Designing a minibinder for methionine--tRNA ligase

The target is methionine--tRNA ligase from the Patescibacteria group.

Target sequence, possibly one domain of the protein: MTFEEFKKVDLRVAKIVSAEKVPDSEKLLRLEINCGDKNEAGESVKRQVVSGIAKSYAPENLIGKEILIVANLEPRQLMGLISNGMLLAVRNADGQPVILMPEKEVAAGTEIG

Starting binder: SENELAAAVAFLLEAPSFGFSEKQEERLFNLFMAEFDRQGSLGLEADPEDNIISFSSGKAPEVLEELAAEVRAQN

This is the structural model for those sequences.
Amino acid sequence: MTFEEFKKVDLRVAKIVSAEKVPDSEKLLRLEINCGDKNEAGESVKRQVVSGIAKSYAPENLIGKEILIVANLEPRQLMGLISNGMLLAVRNADGQPVILMPEKEVAAGTEIG
Amino acid sequence: SENELAAAVAFLLEAPSFGFSEKQEERLFNLFMAEFDRQGSLGLEADPEDNIISFSSGKAPEVLEELAAEVRAQN
């Protein structure tokens, strides 16, 4: 990765609006997130992100939480679903993902860096 | 590569604290990416199965502090 490519990395805070388990997967959740995108009318535009955090997090407990997301990736397919980003996590002693979150609430779409 | 993305994210989280010019930041970035390649991942990875960027150790901040000191010394 060149320095010019690095400078284009878009890391920001996003807010989880909805979450559900992916059918036929024990690991994947389908998330809708607000990461500050707006349409021409100024209305919030959500995006879908798919992440393997279901063994660590129940979907109902994620709604309203804020996460860190890389927002400018090529779309990826996981189990036939489109994901438009990757979230940041650590792995605990058991190897399970633990999501990185802001200590205090900030505006969705707040840039990091 | 996806692991290079994880390294770039770690750099983005830490490097602003050094207060460097763009030239110093570019030098630091190139040194950091070389060290990332030399030592392996430094506990930084993009996990394609889980679609997450994962941090498993605190080595990246320590390496960046040492390299930042070298960049400062060359001014």

All structures and binding outcomes here are computed predictions, not experimental measurements.

1. The first design makes S1G + E25L + A46I in the starting binder, where S1 has no lasting target contact, E25 lies against target F3 and A46 grazes target M86. Does this make the association less stable? No, it is predicted to become more stable, so this design becomes the parent, the one on which further substitutions are made. L25 still meets F3, I46 and binder N51 now rest against M86, and G1 stays free. Leucine and isoleucine probably suit these nonpolar partners, though no single substitution can take the credit.

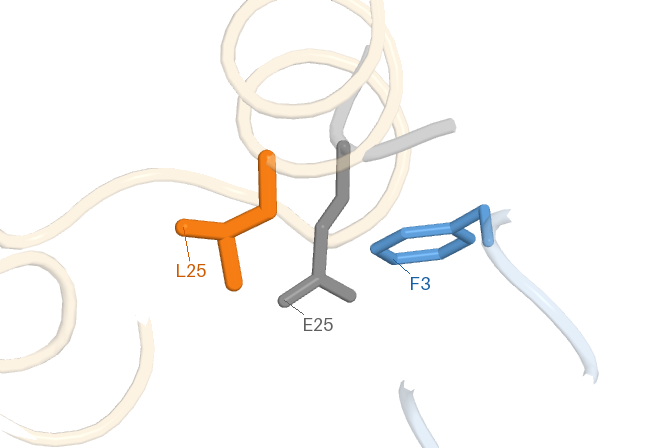
E25L beside target F3, with the old side chain gray, the new one orange and the target blue. In every panel, a dashed line is a polar contact in that particular model; the text goes by what most predictions agree on, which may be fewer bonds.

2. In the parent, F11 touches target F6, E26 touches target F3, and S54 brushes target A89 and R91. Should we keep or cut F11L + E26W + S54W? Cut; predicted binding is far worse, and the parent stays. The design finds no reliable placement, so there are no new contacts to read. Two bulky tryptophans may be hard to accommodate.

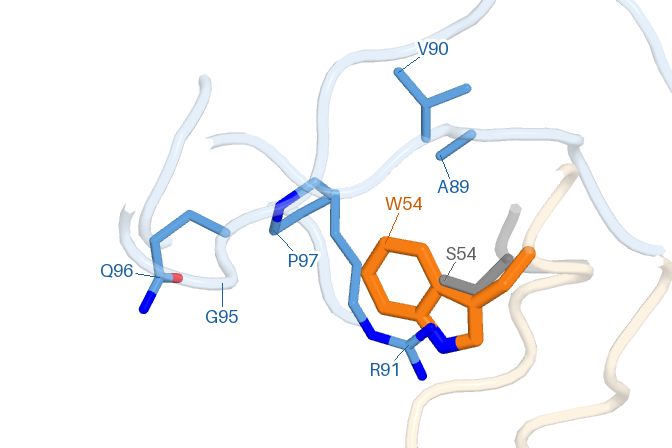
S54W with target A89, V90, R91, G95, Q96 and P97.

3. E66, in the binder's third helix, has no persistent partner on the target. Does E66K hurt binding? No, it is predicted to help, and it joins the parent. K66 has no partner either, although binder E22 no longer sits near the similarly charged target E4. A longer-range electrostatic effect is possible, but direct contacts do not explain the gain.

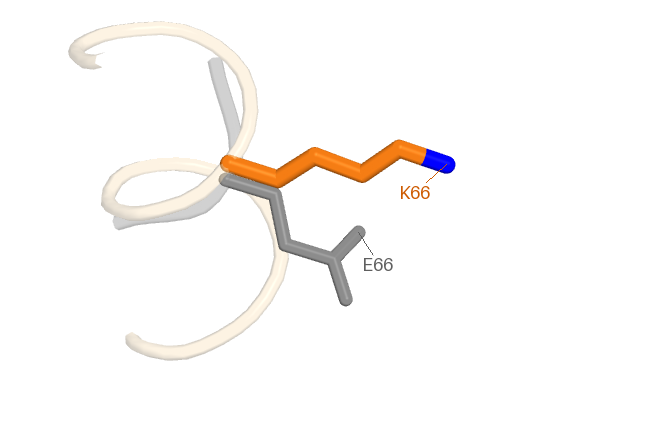
E66K, with no target residue near enough to show.

4. Binder A8 meets target M1, L12 meets target F6, V9 and L11, and E26 meets target F3. Would A8V + L12V + E26R compromise the binder's hold? Yes, the modelled hold is much weaker, and the design is dropped. V8 adds target F6 and V9, V12 trades target V9 for I112, and R26 adds a salt bridge to target E4. Extra contacts need not mean a better fit. Valine branches close to the backbone, and two more of them may sit poorly in the first helix.

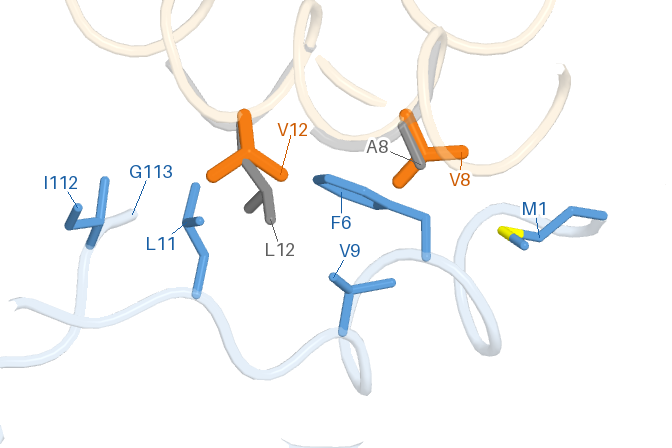
L12V and A8V with target M1, F6, V9, L11, I112 and G113.

5. F11Y adds a hydroxyl to the first-helix ring that lies against target F6. Does it make the association less stable? Yes, predicted stability falls, so the parent keeps F11. Y11 lies against target L68, L88 and L100 instead, while binder E4 loses target M1 and binder L5 loses target V9. These shifts suggest that the helix has moved, perhaps because the hydroxyl fits the original nonpolar site poorly.

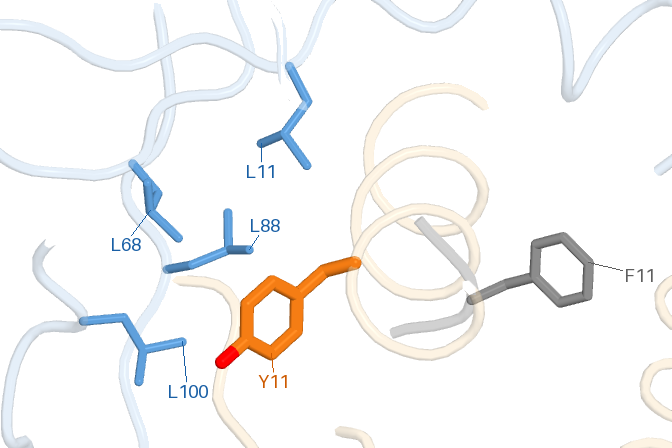
F11Y with target L11, L68, L88 and L100, the old binder superimposed on the new pose.

6. Binder D47 forms a salt bridge with target R91. In the second strand, N51 hydrogen-bonds to target S83 and the backbone of V50 and G85, while I53 nestles against target V70, M86 and L88 and pairs its backbone with L87 and A89. What is the call on D47N + N51R + I53W? Cut; predicted binding worsens greatly. N47 hardly reaches R91, R51 loses the hydrogen bonds and puts positive charge beside target R76, and W53 retains only M86. Lost strand pairing and less favorable charges probably share the blame.

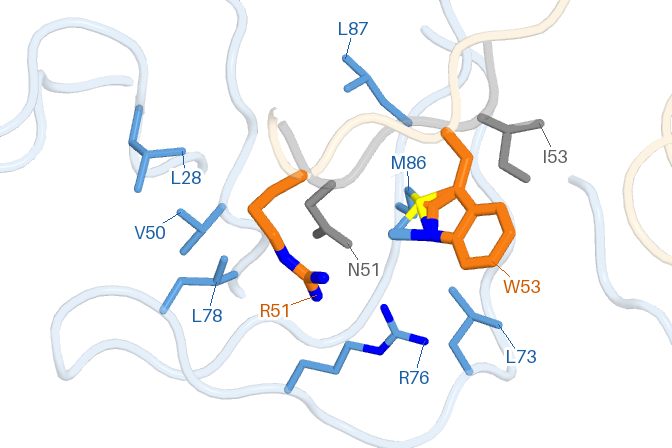
N51R and I53W with target L28, V50, L73, R76, L78, M86 and L87.

7. Binder E4 hydrogen-bonds to the backbone of target M1, F11 touches target F6, and N51 bonds to target V50, S83 and G85. Does E4K + F11V + N51L hurt binding? Yes, severely in the prediction, and the parent stands. No dependable complex emerges. Leucine cannot make asparagine's side-chain hydrogen bonds, which is one plausible cause among the three substitutions.

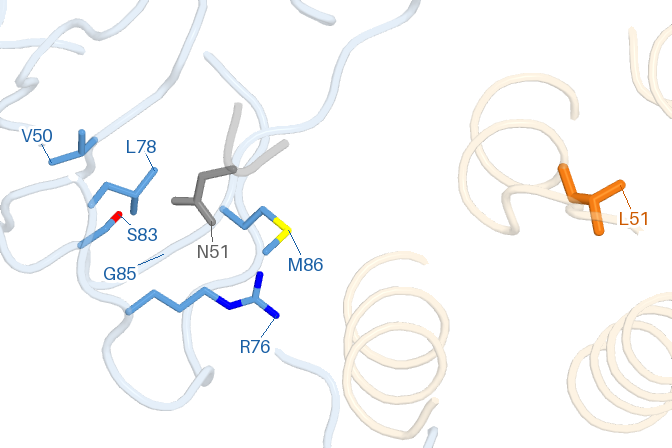
N51L superimposed on the parent's pose, with target V50, R76, L78, S83, G85 and M86.

8. The methyl group of A8, in the binder's first helix, rests on target M1. Would A8G compromise the hold? Yes, the hold is expected to loosen, so alanine stays. G8 only skims target M1 and F6. Glycine removes a small nonpolar contact and tends to destabilize helices, and either effect could account for the loss.

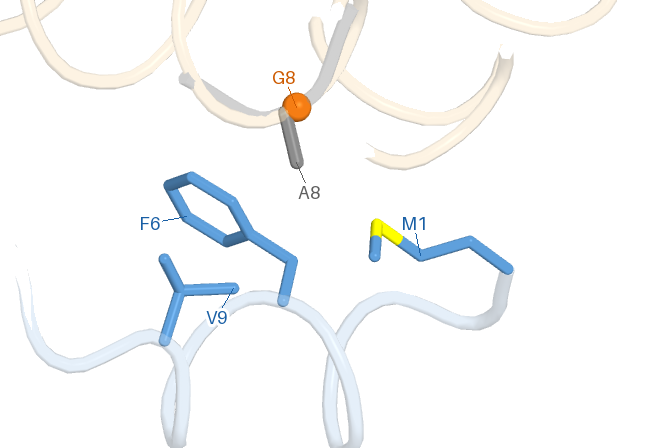
A8G with target M1, F6 and V9.

9. Binder L5 touches target V9 and L73, F29 covers target M1, T2, F3 and F6, and I53 sits against target V70, M86 and L88. Does L5K + F29Y + I53R destabilize the association? Yes, it is predicted to be far less stable, and the design is discarded. Its position on the target is too uncertain to assign contacts. Bringing two charges and a hydroxyl into largely nonpolar sites is probably costly, since polar groups need water or a bonding partner.

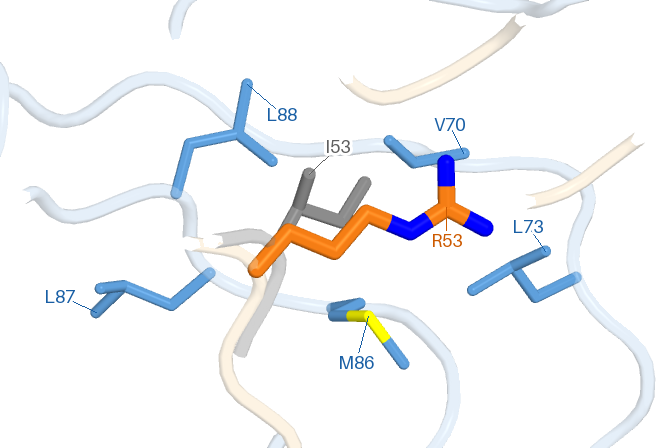
I53R with target V70, L73, M86, L87 and L88.

10. Binder F29 lies over the target's first residues and F6, I46 touches target M86, and S54 just reaches target A89 and R91. Is F29Q + I46Y + S54V one to keep or to cut? Cut; computed binding is much worse, with no trustworthy bound arrangement. Exchanging the well-surrounded F29 ring for a polar amide is a reasonable suspect, but its effect cannot be separated from the other two.

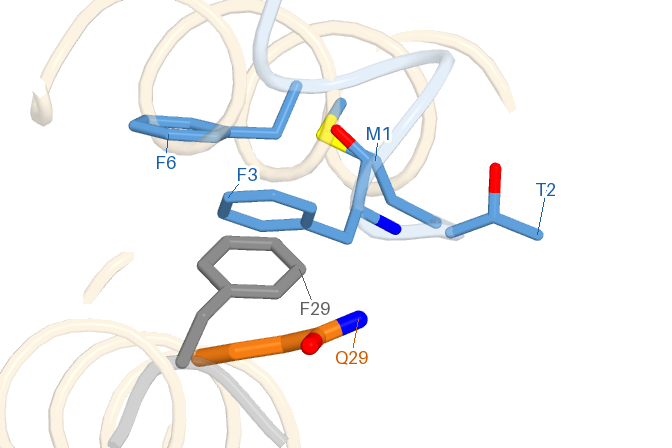
F29Q superimposed on the parent's pose, with target M1, T2, F3 and F6.

11. Binder L13 contacts target L11, N51 bonds to target V50, S83 and G85, and S54 lightly touches target A89 and R91. Does L13E + N51L + S54T hurt binding? Yes, the predicted harm is large, and the parent is unchanged. The model gives no convincing placement. A charge beside a target leucine and the loss of N51's amide could both matter. Every design replacing N51 has fared badly, though always with other substitutions present.

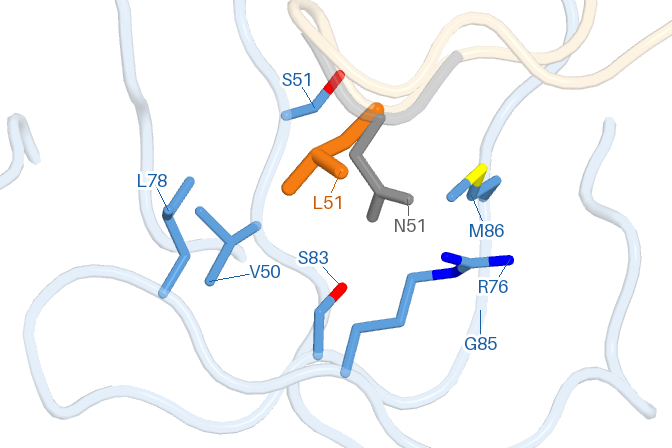
N51L with target V50, S51, R76, L78, S83, G85 and M86.

12. M33, in the binder's second helix, makes only glancing contact with target M1. Would M33G compromise the hold? Yes, the predicted hold weakens sharply, and methionine is retained. G33 has no stable target contact, while binder A8 gains target F6 and binder F55 gains a backbone hydrogen bond to target R91. These contacts do not explain the loss. Glycine may instead weaken the helix that presents F29.

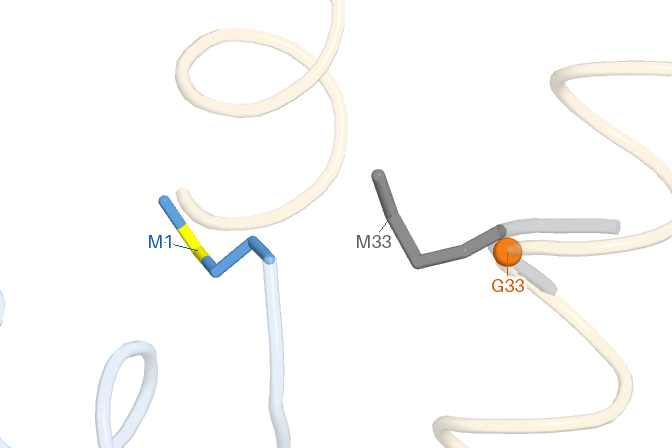
M33G with target M1.

13. A8R puts a long, charged side chain where the binder's alanine meets target M1. Does it make the association less stable? Yes, far less stable by prediction, so it is rejected. R8 reaches target M1, F6 and V9, and binder E22 again approaches the negative target E4. Arginine is probably too large or too polar here. Together with the glycine result, this suggests a site suited to a small, helix-friendly side chain.

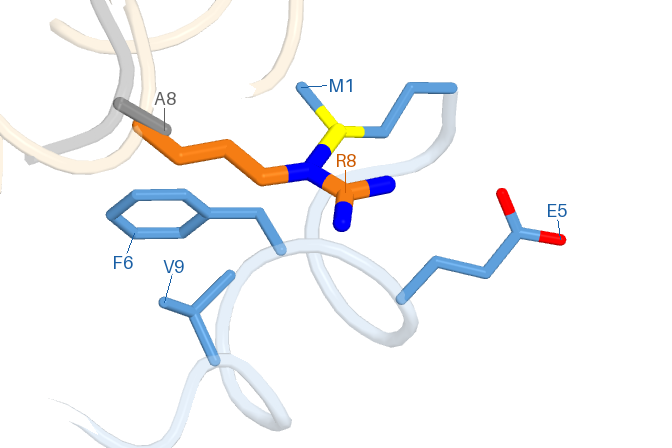
A8R with target M1, E5, F6 and V9.

14. Binder L25 touches target F3, the loop residue D50 forms salt bridges with target K27 and R91, and S54 grazes target A89 and R91. What is the verdict on L25F + D50S + S54N? Cut; predicted binding worsens. F25 adds target F6 and N54 settles against R91. S50 keeps a backbone hydrogen bond to target G52 but loses both salt bridges, and binder E22 loses its bridge to target K7. The missing charge pairs may outweigh the added packing.

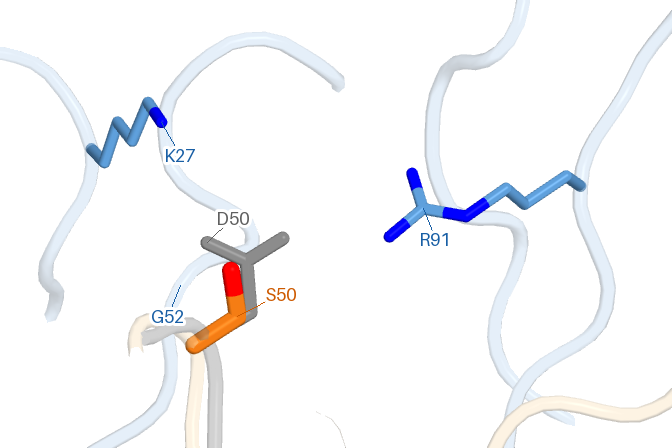
D50S with target K27, G52 and R91.

15. Binder F11 rests on target F6, and P48, in the loop between the strands, scarcely reaches target L78. Does F11L + P48L hurt binding? No, it is predicted to help, and this design becomes the parent. Binder L11 keeps the F6 contact, and binder A8 and L25 now share it. L48 lies against target R76 and hydrogen-bonds to it through the backbone. A smaller residue 11 may let the helices close around F6, while removing proline may free the loop, but neither is tested alone. F11L also appeared in design 2, so a failed combination does not condemn each member.

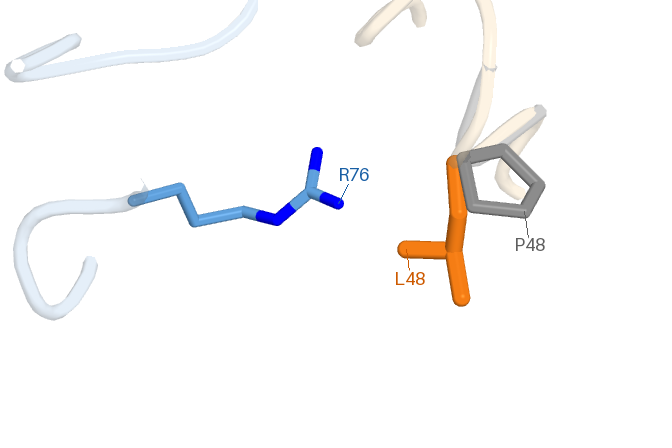
P48L with target R76.

16. V9, in the binder's first helix, fits against target L11 and L88. Would V9I, which adds one carbon, compromise the hold? Yes, the computed hold is far weaker, and valine stays. I9 keeps both partners and adds target V70, but binder L5 loses target L73. The site may already be full, so that extra bulk nudges the helix away.

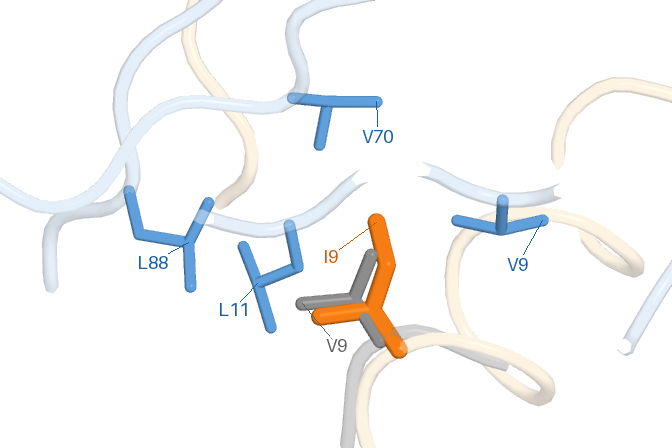
Binder V9I with target V9, L11, V70 and L88.

The best design overall is design 15, which carries S1G + F11L + E25L + A46I + P48L + E66K. It is predicted to bind far better than the starting binder, and its interface is modelled with confidence.

Final binder: GENELAAAVALLLEAPSFGFSEKQLERLFNLFMAEFDRQGSLGLEIDLEDNIISFSSGKAPEVLEKLAAEVRAQN

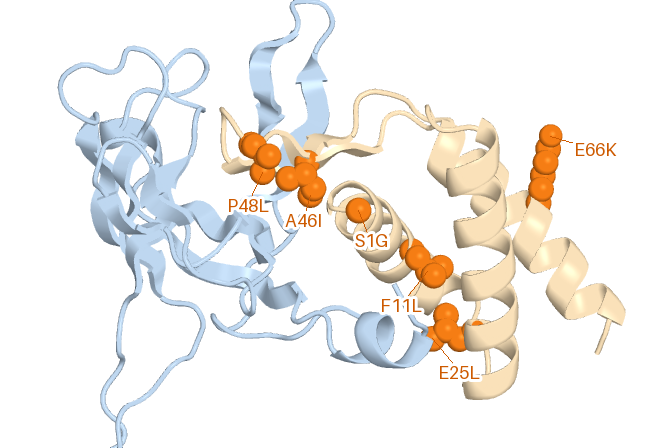
The final complex, with the target pale blue, the binder pale orange and side chains that differ from the start as orange spheres.

For this target, the predictions favor closely fitted nonpolar side chains on the binder's first two helices. Binder A8, L11, L12, L25 and F29 surround target F6, with L25 and F29 also covering F3. Binder L5 meets target V9 and L73, while binder V9 and L13 meet target L11 and L88. Size appears to matter: alanine is preferred to glycine or arginine at position 8, and valine to isoleucine at position 9.

The predictions also favor a binder strand that pairs with the target's backbone through I53 and F55, supported by nonpolar I46 against target M86 and L48 against target R76. The best design keeps an amide at binder position 51 for hydrogen bonding, and acidic residues at 47 and 50 for target R91 and K27. Support for these choices comes from modelled contacts and combined substitutions.

The predictions discourage glycine at binder positions 8 and 33, tyrosine at 11, and combinations that put charges on nonpolar patches or remove salt bridges and strand pairing. Added contacts alone do not promise better predicted binding, and residues with little or no target contact, such as binder M33 and K66, can still matter.